Antibody substitutions against a Sphingomonas DUF6894 protein

The target is a DUF6894 domain-containing protein from Sphingomonas, and the sequence here may be just one domain of it.

Target sequence: MTHFLFHLHECGVVTEDEEGRDLPDFESARHHAEIAARAIICAELEDGDICLGCHIEIENRDTGERHIVAFRDVVRIVGE

The site combines a hydrophobic patch, where strands meet a helix, with a neighboring acidic loop. The binder is an antibody Fv with a heavy chain (HC) and a light chain (LC), each numbered sequentially.

Starting design: VH: QVQLVQSGAEVKKPGSSVKVSCKASGGKFTVQIISWVRQAPGQGLEYLGEVLPLYKNTNYNKKFKGRVTITADKSTSTAYMELSSLRSEDTAVYYCARTSSPAFVESWSIAYWGQGTMVTVSS VL: DVVMTQSPLSLPVTLGQPASISCRSSQSLLDSDGNNSLNWFQQRPGQSPRRLIYKASNRDSGVPDRFSGSGSGTDFTLKISRVEAEDVGVYYCMQHLQGPPTFGQGTKLEIK

In silico complex, binder last:
Amino acid sequence: MTHFLFHLHECGVVTEDEEGRDLPDFESARHHAEIAARAIICAELEDGDICLGCHIEIENRDTGERHIVAFRDVVRIVGE
Amino acid sequence: QVQLVQSGAEVKKPGSSVKVSCKASGGKFTVQIISWVRQAPGQGLEYLGEVLPLYKNTNYNKKFKGRVTITADKSTSTAYMELSSLRSEDTAVYYCARTSSPAFVESWSIAYWGQGTMVTVSS
Amino acid sequence: DVVMTQSPLSLPVTLGQPASISCRSSQSLLDSDGNNSLNWFQQRPGQSPRRLIYKASNRDSGVPDRFSGSGSGTDFTLKISRVEAEDVGVYYCMQHLQGPPTFGQGTKLEIK
């Protein structure tokens, strides 16, 4: 188990994760963040907004390593 | 920093309604759950309900059975709790409270509390 | 609803001595990832509650290290290693695994 923090970055506003979660590995954390990003995109679409420049920053509290799950990367735009 | 600033104290007559506001600062209002908890004089803490502003999704304690309405205004970062059909036993301090994480990390993990709003229902 | 039971409900303590507060839930508070969904709060006289501990054992920032939380599943303990005058107040545990979140009855800590 590794402790991960999930910080949400939206157009310069940061919602910090002060608690985090214990998860088995980084792939579990990445999957969690991808699901969360898609859910936020879906909810904000009801207001007519998509923030493709937004991201979730995954911090491994044990190692200090940081990884980005970009909202742009969790969806594909088709038919352009 | 996180701050929850509530509206001022209210004195109400039985049968009326009260609406308490809670302005949140720090972080993105839409992704953090705002809960409402009350405390009657000399008593413990009692959960009323919550809202997640992103979906406008609400949950209520069944004890209050339609007397509580909780709303959120994204444009002002303000949540509201309205309690109708007031009775003398509704005299309490009403708190809003918020998580310290985005809702997708933890639900209901209350962390930060407002200063409280005293609501007095005179008999 | 998940029932949270605290003991003792009243806790007179001599200044400088340890204090221990128990919280038991009617069902396990472990989530699917093995995280305990239990918070501890302190309410000083005339003030709003303040979170001390989250996930059973994690101290919030700015909380003195004389406070510690332990336990898992259904049995949890908050300990104060050396009680100070500022520790007077009511202490609550809260579960947040299942809706609605529910609180213990509170433990009133006083100096003898």

At the start, HC F104 and V105 of CDR-H3 lie against target F6, with the phenylalanine also reaching target A36, I40 and I56. HC S100, S101 and P102 follow the target from T15 to E19, while HC E106, LC D31 and LC D33 form salt bridges with target R21. All structures and effects described here are computed from models of the interface, and none is measured. Each mutant is made from the best design so far and compared with it.

1. HC T58E with HC S107P is expected to enhance affinity. Neither position holds a steady contact with the target, before or after. Around target E19, HC E106 comes into contact despite its matching charge, while the HC S100 hydrogen bond and LC R51 packing are lost. Proline may stiffen CDR-H3 in a useful shape, but the contacts do not explain the gain. Both substitutions are carried forward.

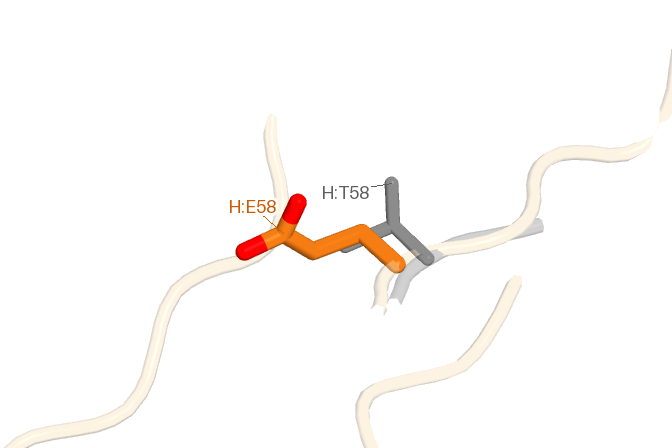
HC T58E, with the old side chain gray and the new one orange; target residues, blue in the close-ups, are too distant to appear here. Each close-up shows one of several predicted models, with close polar atoms joined by dashes; the text counts only contacts that most of the models share.

2. The HC I33T mutant is predicted to bind more tightly and becomes the best design so far. This CDR-H1 position makes no lasting target contact as either isoleucine or threonine. Any benefit of the smaller, more polar side chain is presumably indirect.

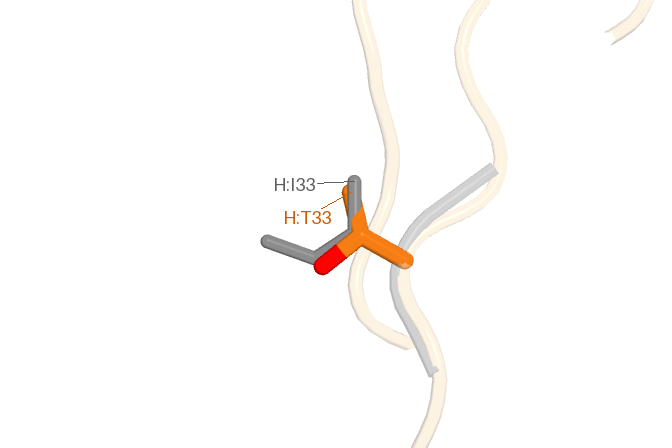
HC I33T, with no target residue near enough to draw.

3. Combining HC F104M and LC D33F is expected to reduce affinity sharply. HC F104 spans target F6, H32, A36, I40 and I56, whereas methionine keeps only A36 and I40. In CDR-L1, the new phenylalanine rests against target L23 and P24 but cannot replace the aspartate's salt bridge to R21. Poorer filling of the hydrophobic patch and the missing charge could both contribute, and neither substitution is kept.

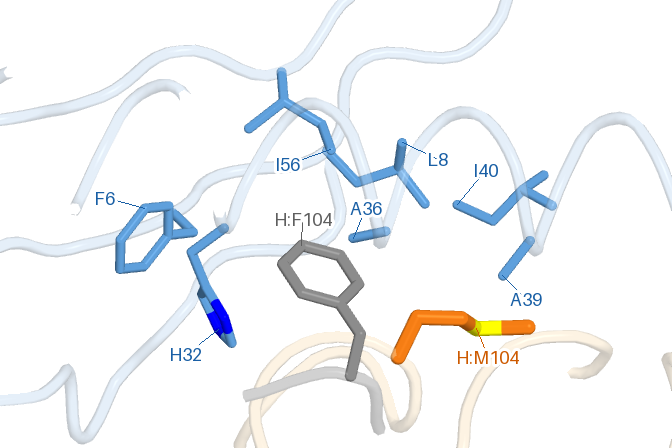
HC F104M among target F6, L8, H32, A36, A39, I40 and I56.

4. With HC P102L, LC Y54R and LC N58Y, the Fv is predicted to bind much more weakly. The proline lies against target T15 and D17, while leucine contacts L8 instead. The framework arginine keeps the tyrosine's contact with target E19 and adds hydrogen bonds to H3 and the E18 and E19 backbone, though it sits near the like-charged R61. LC Y58 in CDR-L2 trades a faint contact with target R61 for H3 and D22. Meanwhile HC K28 and V31 lose target T15, suggesting that the new LC contacts cannot make up for a disturbed HC. The mutant is dropped.

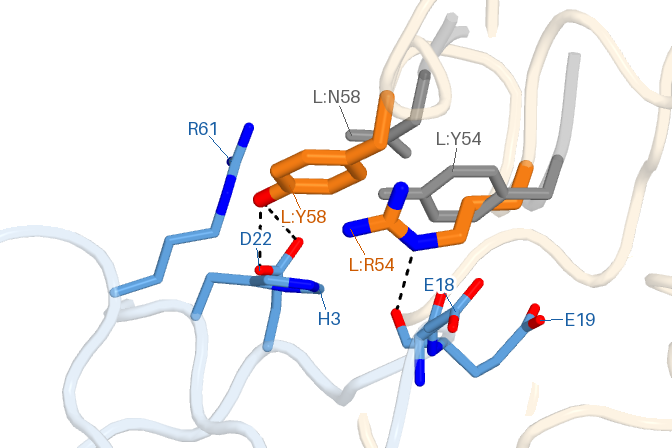
LC Y54R and N58Y with target H3, E18, E19, D22 and R61.

5. HC S101P plus LC D31I is expected to reduce affinity greatly. The serine hydrogen bonds to target D17 and the backbone of E19, and the aspartate pairs with target R21. The mutant cannot be placed reliably on the target, so its contacts are unknown. Proline cannot donate a hydrogen bond and isoleucine has no charge, so either could be responsible. Both are discarded.

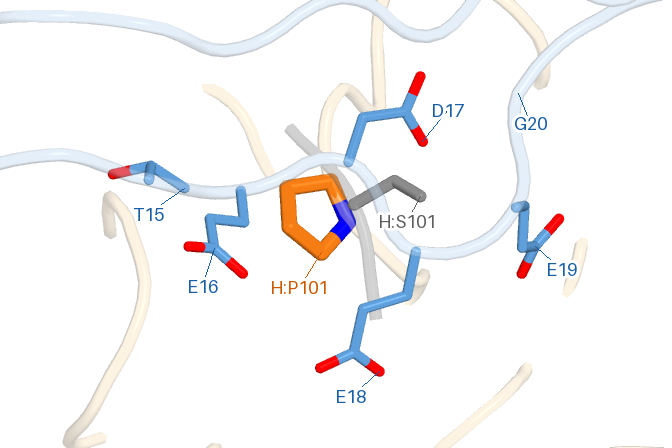
HC S101P beside the target stretch from T15 to G20.

6. Much weaker binding is predicted for HC F104S with LC K55Q. Like methionine, serine retains target A36 and I40 but loses F6, H32 and I56. The CDR-L2 glutamine hydrogen bonds to the backbone of target G20 and removes a positive charge near R21, at the cost of the salt bridge to E19. HC S101 also loses contacts with the acidic loop. Both replacements of HC F104 point to a need for the large ring, although neither is tested alone. The best design so far stands.

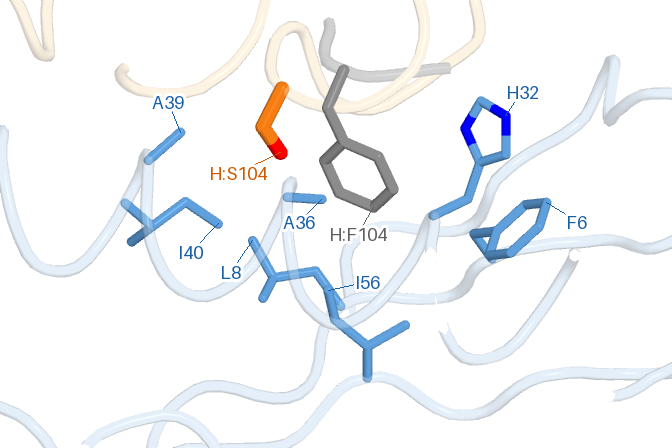
HC F104S facing target F6, L8, H32, A36, A39, I40 and I56.

7. The mutant carrying HC S101L, HC E106Y and LC N58D is predicted to bind far more weakly. Leucine touches target T15 in place of the serine's hydrogen bonds to D17 and E19. Tyrosine lies against target R21 without the glutamate's salt bridge, and LC D58 brings a negative charge close to target D22. HC V31 also moves from target L8 and T15 to I40. Each substitution plausibly worsens the polar match, and none is retained.

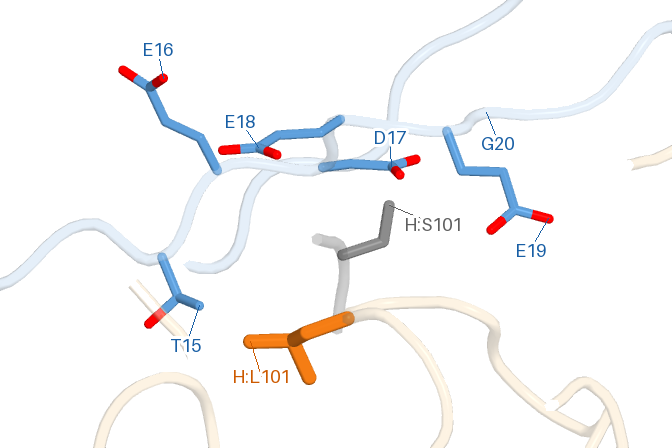
HC S101L alongside target T15, E16, D17, E18, E19 and G20.

8. HC V31N with HC L54H is expected to leave affinity about the same. In CDR-H1, asparagine keeps the valine's contact with target L8, loses T15 and hydrogen bonds to E10. In CDR-H2, histidine exchanges the leucine's packing against target I40, A43 and E44 for a hydrogen bond to E44. The new bonds may roughly offset the losses, which include salt bridges from HC K28 to target E10 and from HC K74 to target D47. The pair is not adopted.

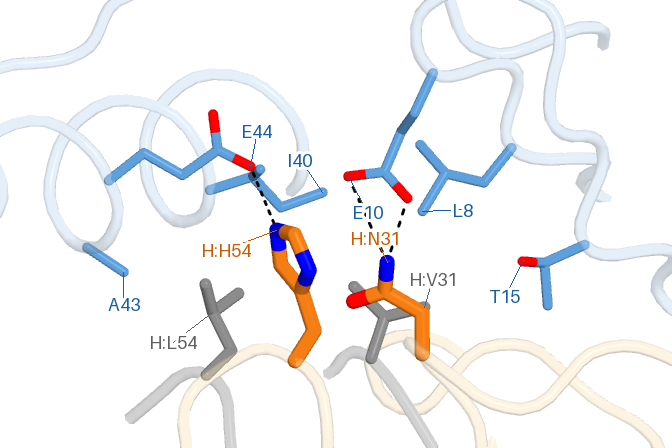
HC V31N and L54H with target L8, E10, T15, I40, A43 and E44.

9. Together, HC P102Q, HC V105D and LC K55E are expected to reduce affinity severely. Glutamine loses the proline's hold on target T15 and D17 and only grazes F6 and A36. Aspartate forms a salt bridge with target R21 and a hydrogen bond with H32, but gives up the valine's packing against F6, D17 and G20. LC E55 loses the salt bridge to target E19 and hydrogen bonds to the backbone of D22, close to its negative charge. The whole Fv shifts, perhaps because polar side chains seat CDR-H3 poorly. The mutant is set aside.

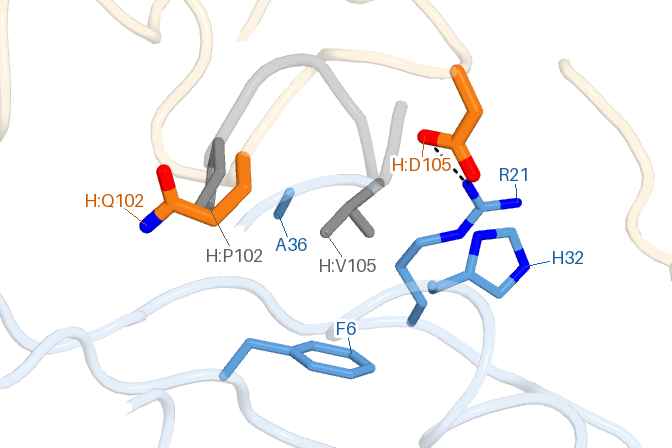
HC V105D and P102Q near target F6, R21, H32 and A36, with the old binder superposed on the new pose.

10. Predicted affinity hardly changes with HC V31S and LC Y54K. Serine swaps the valine's packing against target L8 and T15 for a hydrogen bond to E10, and lysine lies against target E19 as the tyrosine does. HC S101 loses its hydrogen bonds to the acidic loop, while HC S100 gains one. As with asparagine, HC position 31 seems to tolerate a small polar residue that reaches target E10. The best design so far is unchanged.

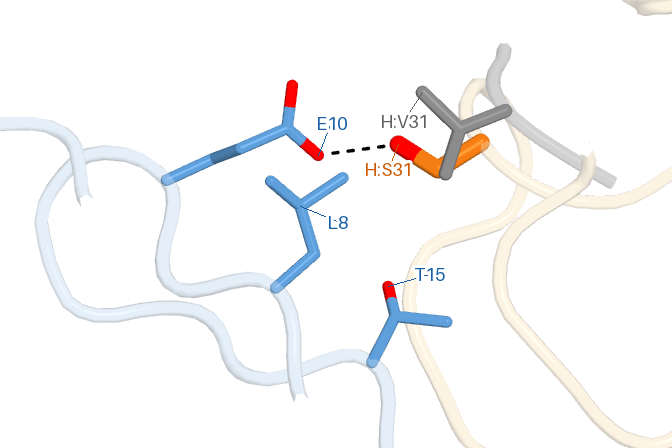
HC V31S next to target L8, E10 and T15.

11. HC S101N, HC P102Q and LC N35Y give a mutant predicted to bind much more weakly. The original HC pair engages target T15, D17 and E19, and LC N35 in CDR-L1 hydrogen bonds to the backbone of target D22. No trustworthy bound arrangement emerges for the mutant. The larger side chains may not fit so close to the target, but that is conjecture, and all are rejected.

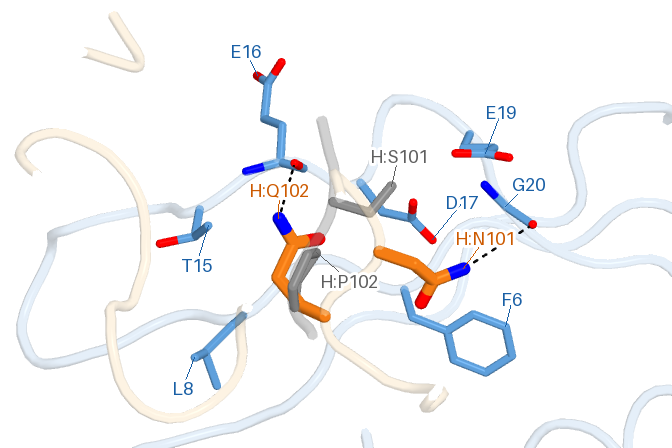
HC P102Q and S101N with target F6, L8, T15, E16, D17, E19 and G20.

12. Pairing HC Q32L with HC A111G is expected to enhance affinity. The CDR-H1 leucine contacts target T15 just as glutamine does, and HC position 111 in CDR-H3 has no stable contact in either form. At target E19, the HC S100 hydrogen bond and LC R51 packing return, and HC E106 no longer presses against it, although LC D60 nears the like-charged target E18. A better environment for target E19, or a better match to the methyl group of target T15, might account for the gain. Both substitutions are kept.

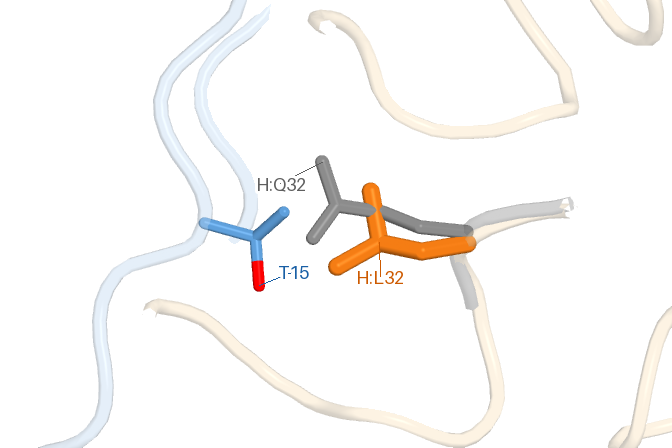
HC Q32L against target T15.

13. The combination of HC N57I, HC S100A and LC G99L is predicted to bind more tightly. Alanine preserves the backbone-to-backbone hydrogen bond with target E18, while losing the serine's packing there and its hydrogen bond to E19. The other positions, in CDR-H2 and CDR-L3, make no persistent contact before or after. Elsewhere, HC S101 gains a hydrogen bond to the target E18 backbone, LC N58 bonds to target R61 and HC Y55 meets target A39, though HC L32 leaves target T15. The serine hydroxyl appears dispensable, but no single substitution can take the credit. All three go forward.

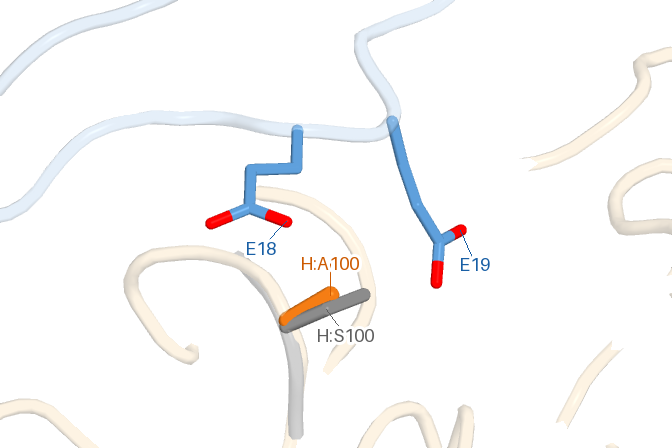
HC S100A beside target E18 and E19.

14. HC G27L is expected to have little effect on affinity. The CDR-H1 glycine only brushes target V13, V14 and T15, and leucine merely brushes V14. HC K28 loses its backbone hydrogen bond to target T15, while LC K55 gains bonds to target E19 and G20. The added bulk apparently finds little to fill, and glycine stays.

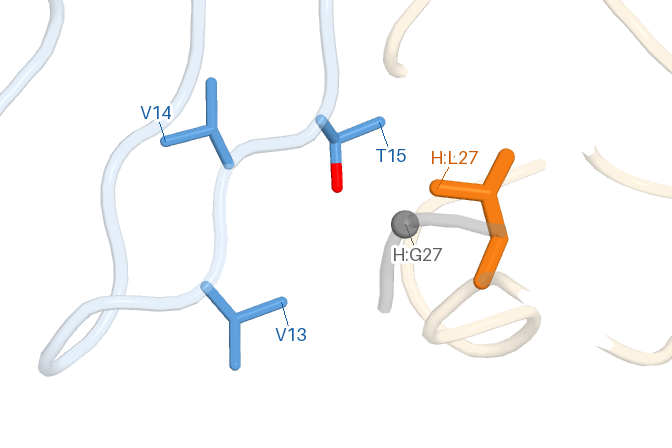
HC G27L near target V13, V14 and T15.

15. A large drop in affinity is predicted for HC T99H with HC E106G. Neither residue at HC position 99 steadily contacts the target, while glycine removes the glutamate's salt bridge to target R21. HC V31, L54 and Y55 also lose packing contacts. As with the earlier tyrosine, losing the charge at HC position 106 is a likely cause, though histidine could also distort CDR-H3. Neither substitution is taken up.

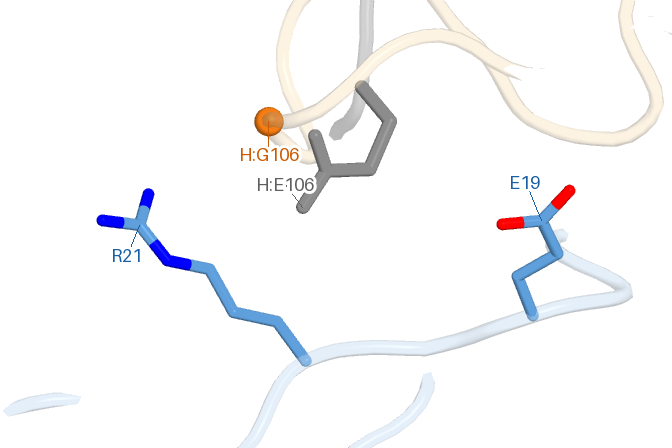
HC E106G with target E19 and R21.

16. HC P102H plus LC D33N is expected to reduce affinity substantially. Histidine keeps target T15 and hydrogen bonds to the backbone of F6 and T15, but loses the proline's contact with D17. Asparagine, though close to aspartate in shape, loses both the salt bridge to target R21 and the packing against L23. The new hydrogen bonds seem insufficient to cover these losses, and the mutant is not kept.

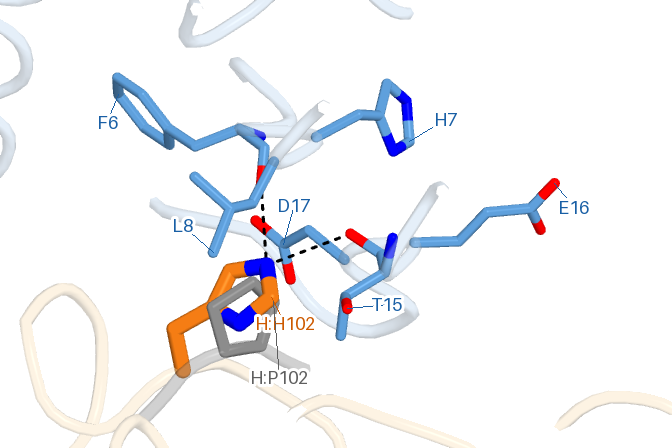
HC P102H among target F6, H7, L8, T15, E16 and D17.

The best design overall is mutant 13, which is predicted to bind far more tightly than the start and has a confidently modelled interface. It carries HC Q32L, I33T, N57I, T58E, S100A, S107P and A111G, together with LC G99L.

Final design: VH: QVQLVQSGAEVKKPGSSVKVSCKASGGKFTVLTISWVRQAPGQGLEYLGEVLPLYKIENYNKKFKGRVTITADKSTSTAYMELSSLRSEDTAVYYCARTASPAFVEPWSIGYWGQGTMVTVSS VL: DVVMTQSPLSLPVTLGQPASISCRSSQSLLDSDGNNSLNWFQQRPGQSPRRLIYKASNRDSGVPDRFSGSGSGTDFTLKISRVEAEDVGVYYCMQHLQLPPTFGQGTKLEIK

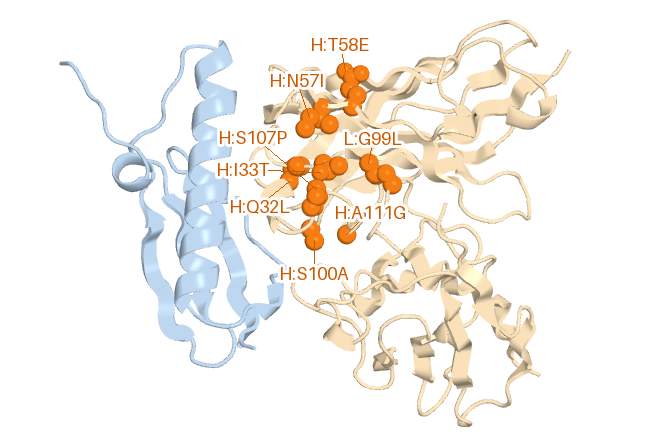
The final complex, with the target pale blue, the binder pale orange and the side chains that differ from the start as orange spheres.

Against this target, the predictions favor an intact CDR-H3 core. That means a large aromatic ring at HC 104 for the patch formed by target F6, H32, A36, I40 and I56, a compact hydrophobic residue at HC 105, and proline at HC 102 against target T15 and D17. The acidic loop is best served by a small hydrogen-bonding serine at HC 101 and the backbone of HC 100, supported by HC S109, HC Y112 and LC R51. Target R21 calls for acidic side chains at HC 106, LC 31 and LC 33. These preferences are inferred from mutants with several substitutions at once.

The edges look more permissive. HC 31 and 54 accept either hydrophobic packing or hydrogen bonds to nearby target glutamates, and in the final model HC K28, K56 and K74 pair with target E10, E44, E46 and D47. The predicted gains come mostly from positions with little direct contact, so the models favor adjusting the residues around the core. They argue against replacing the HC 104 ring, enlarging HC 101 or 102, or removing the charges around target R21, even when new contacts appear in exchange.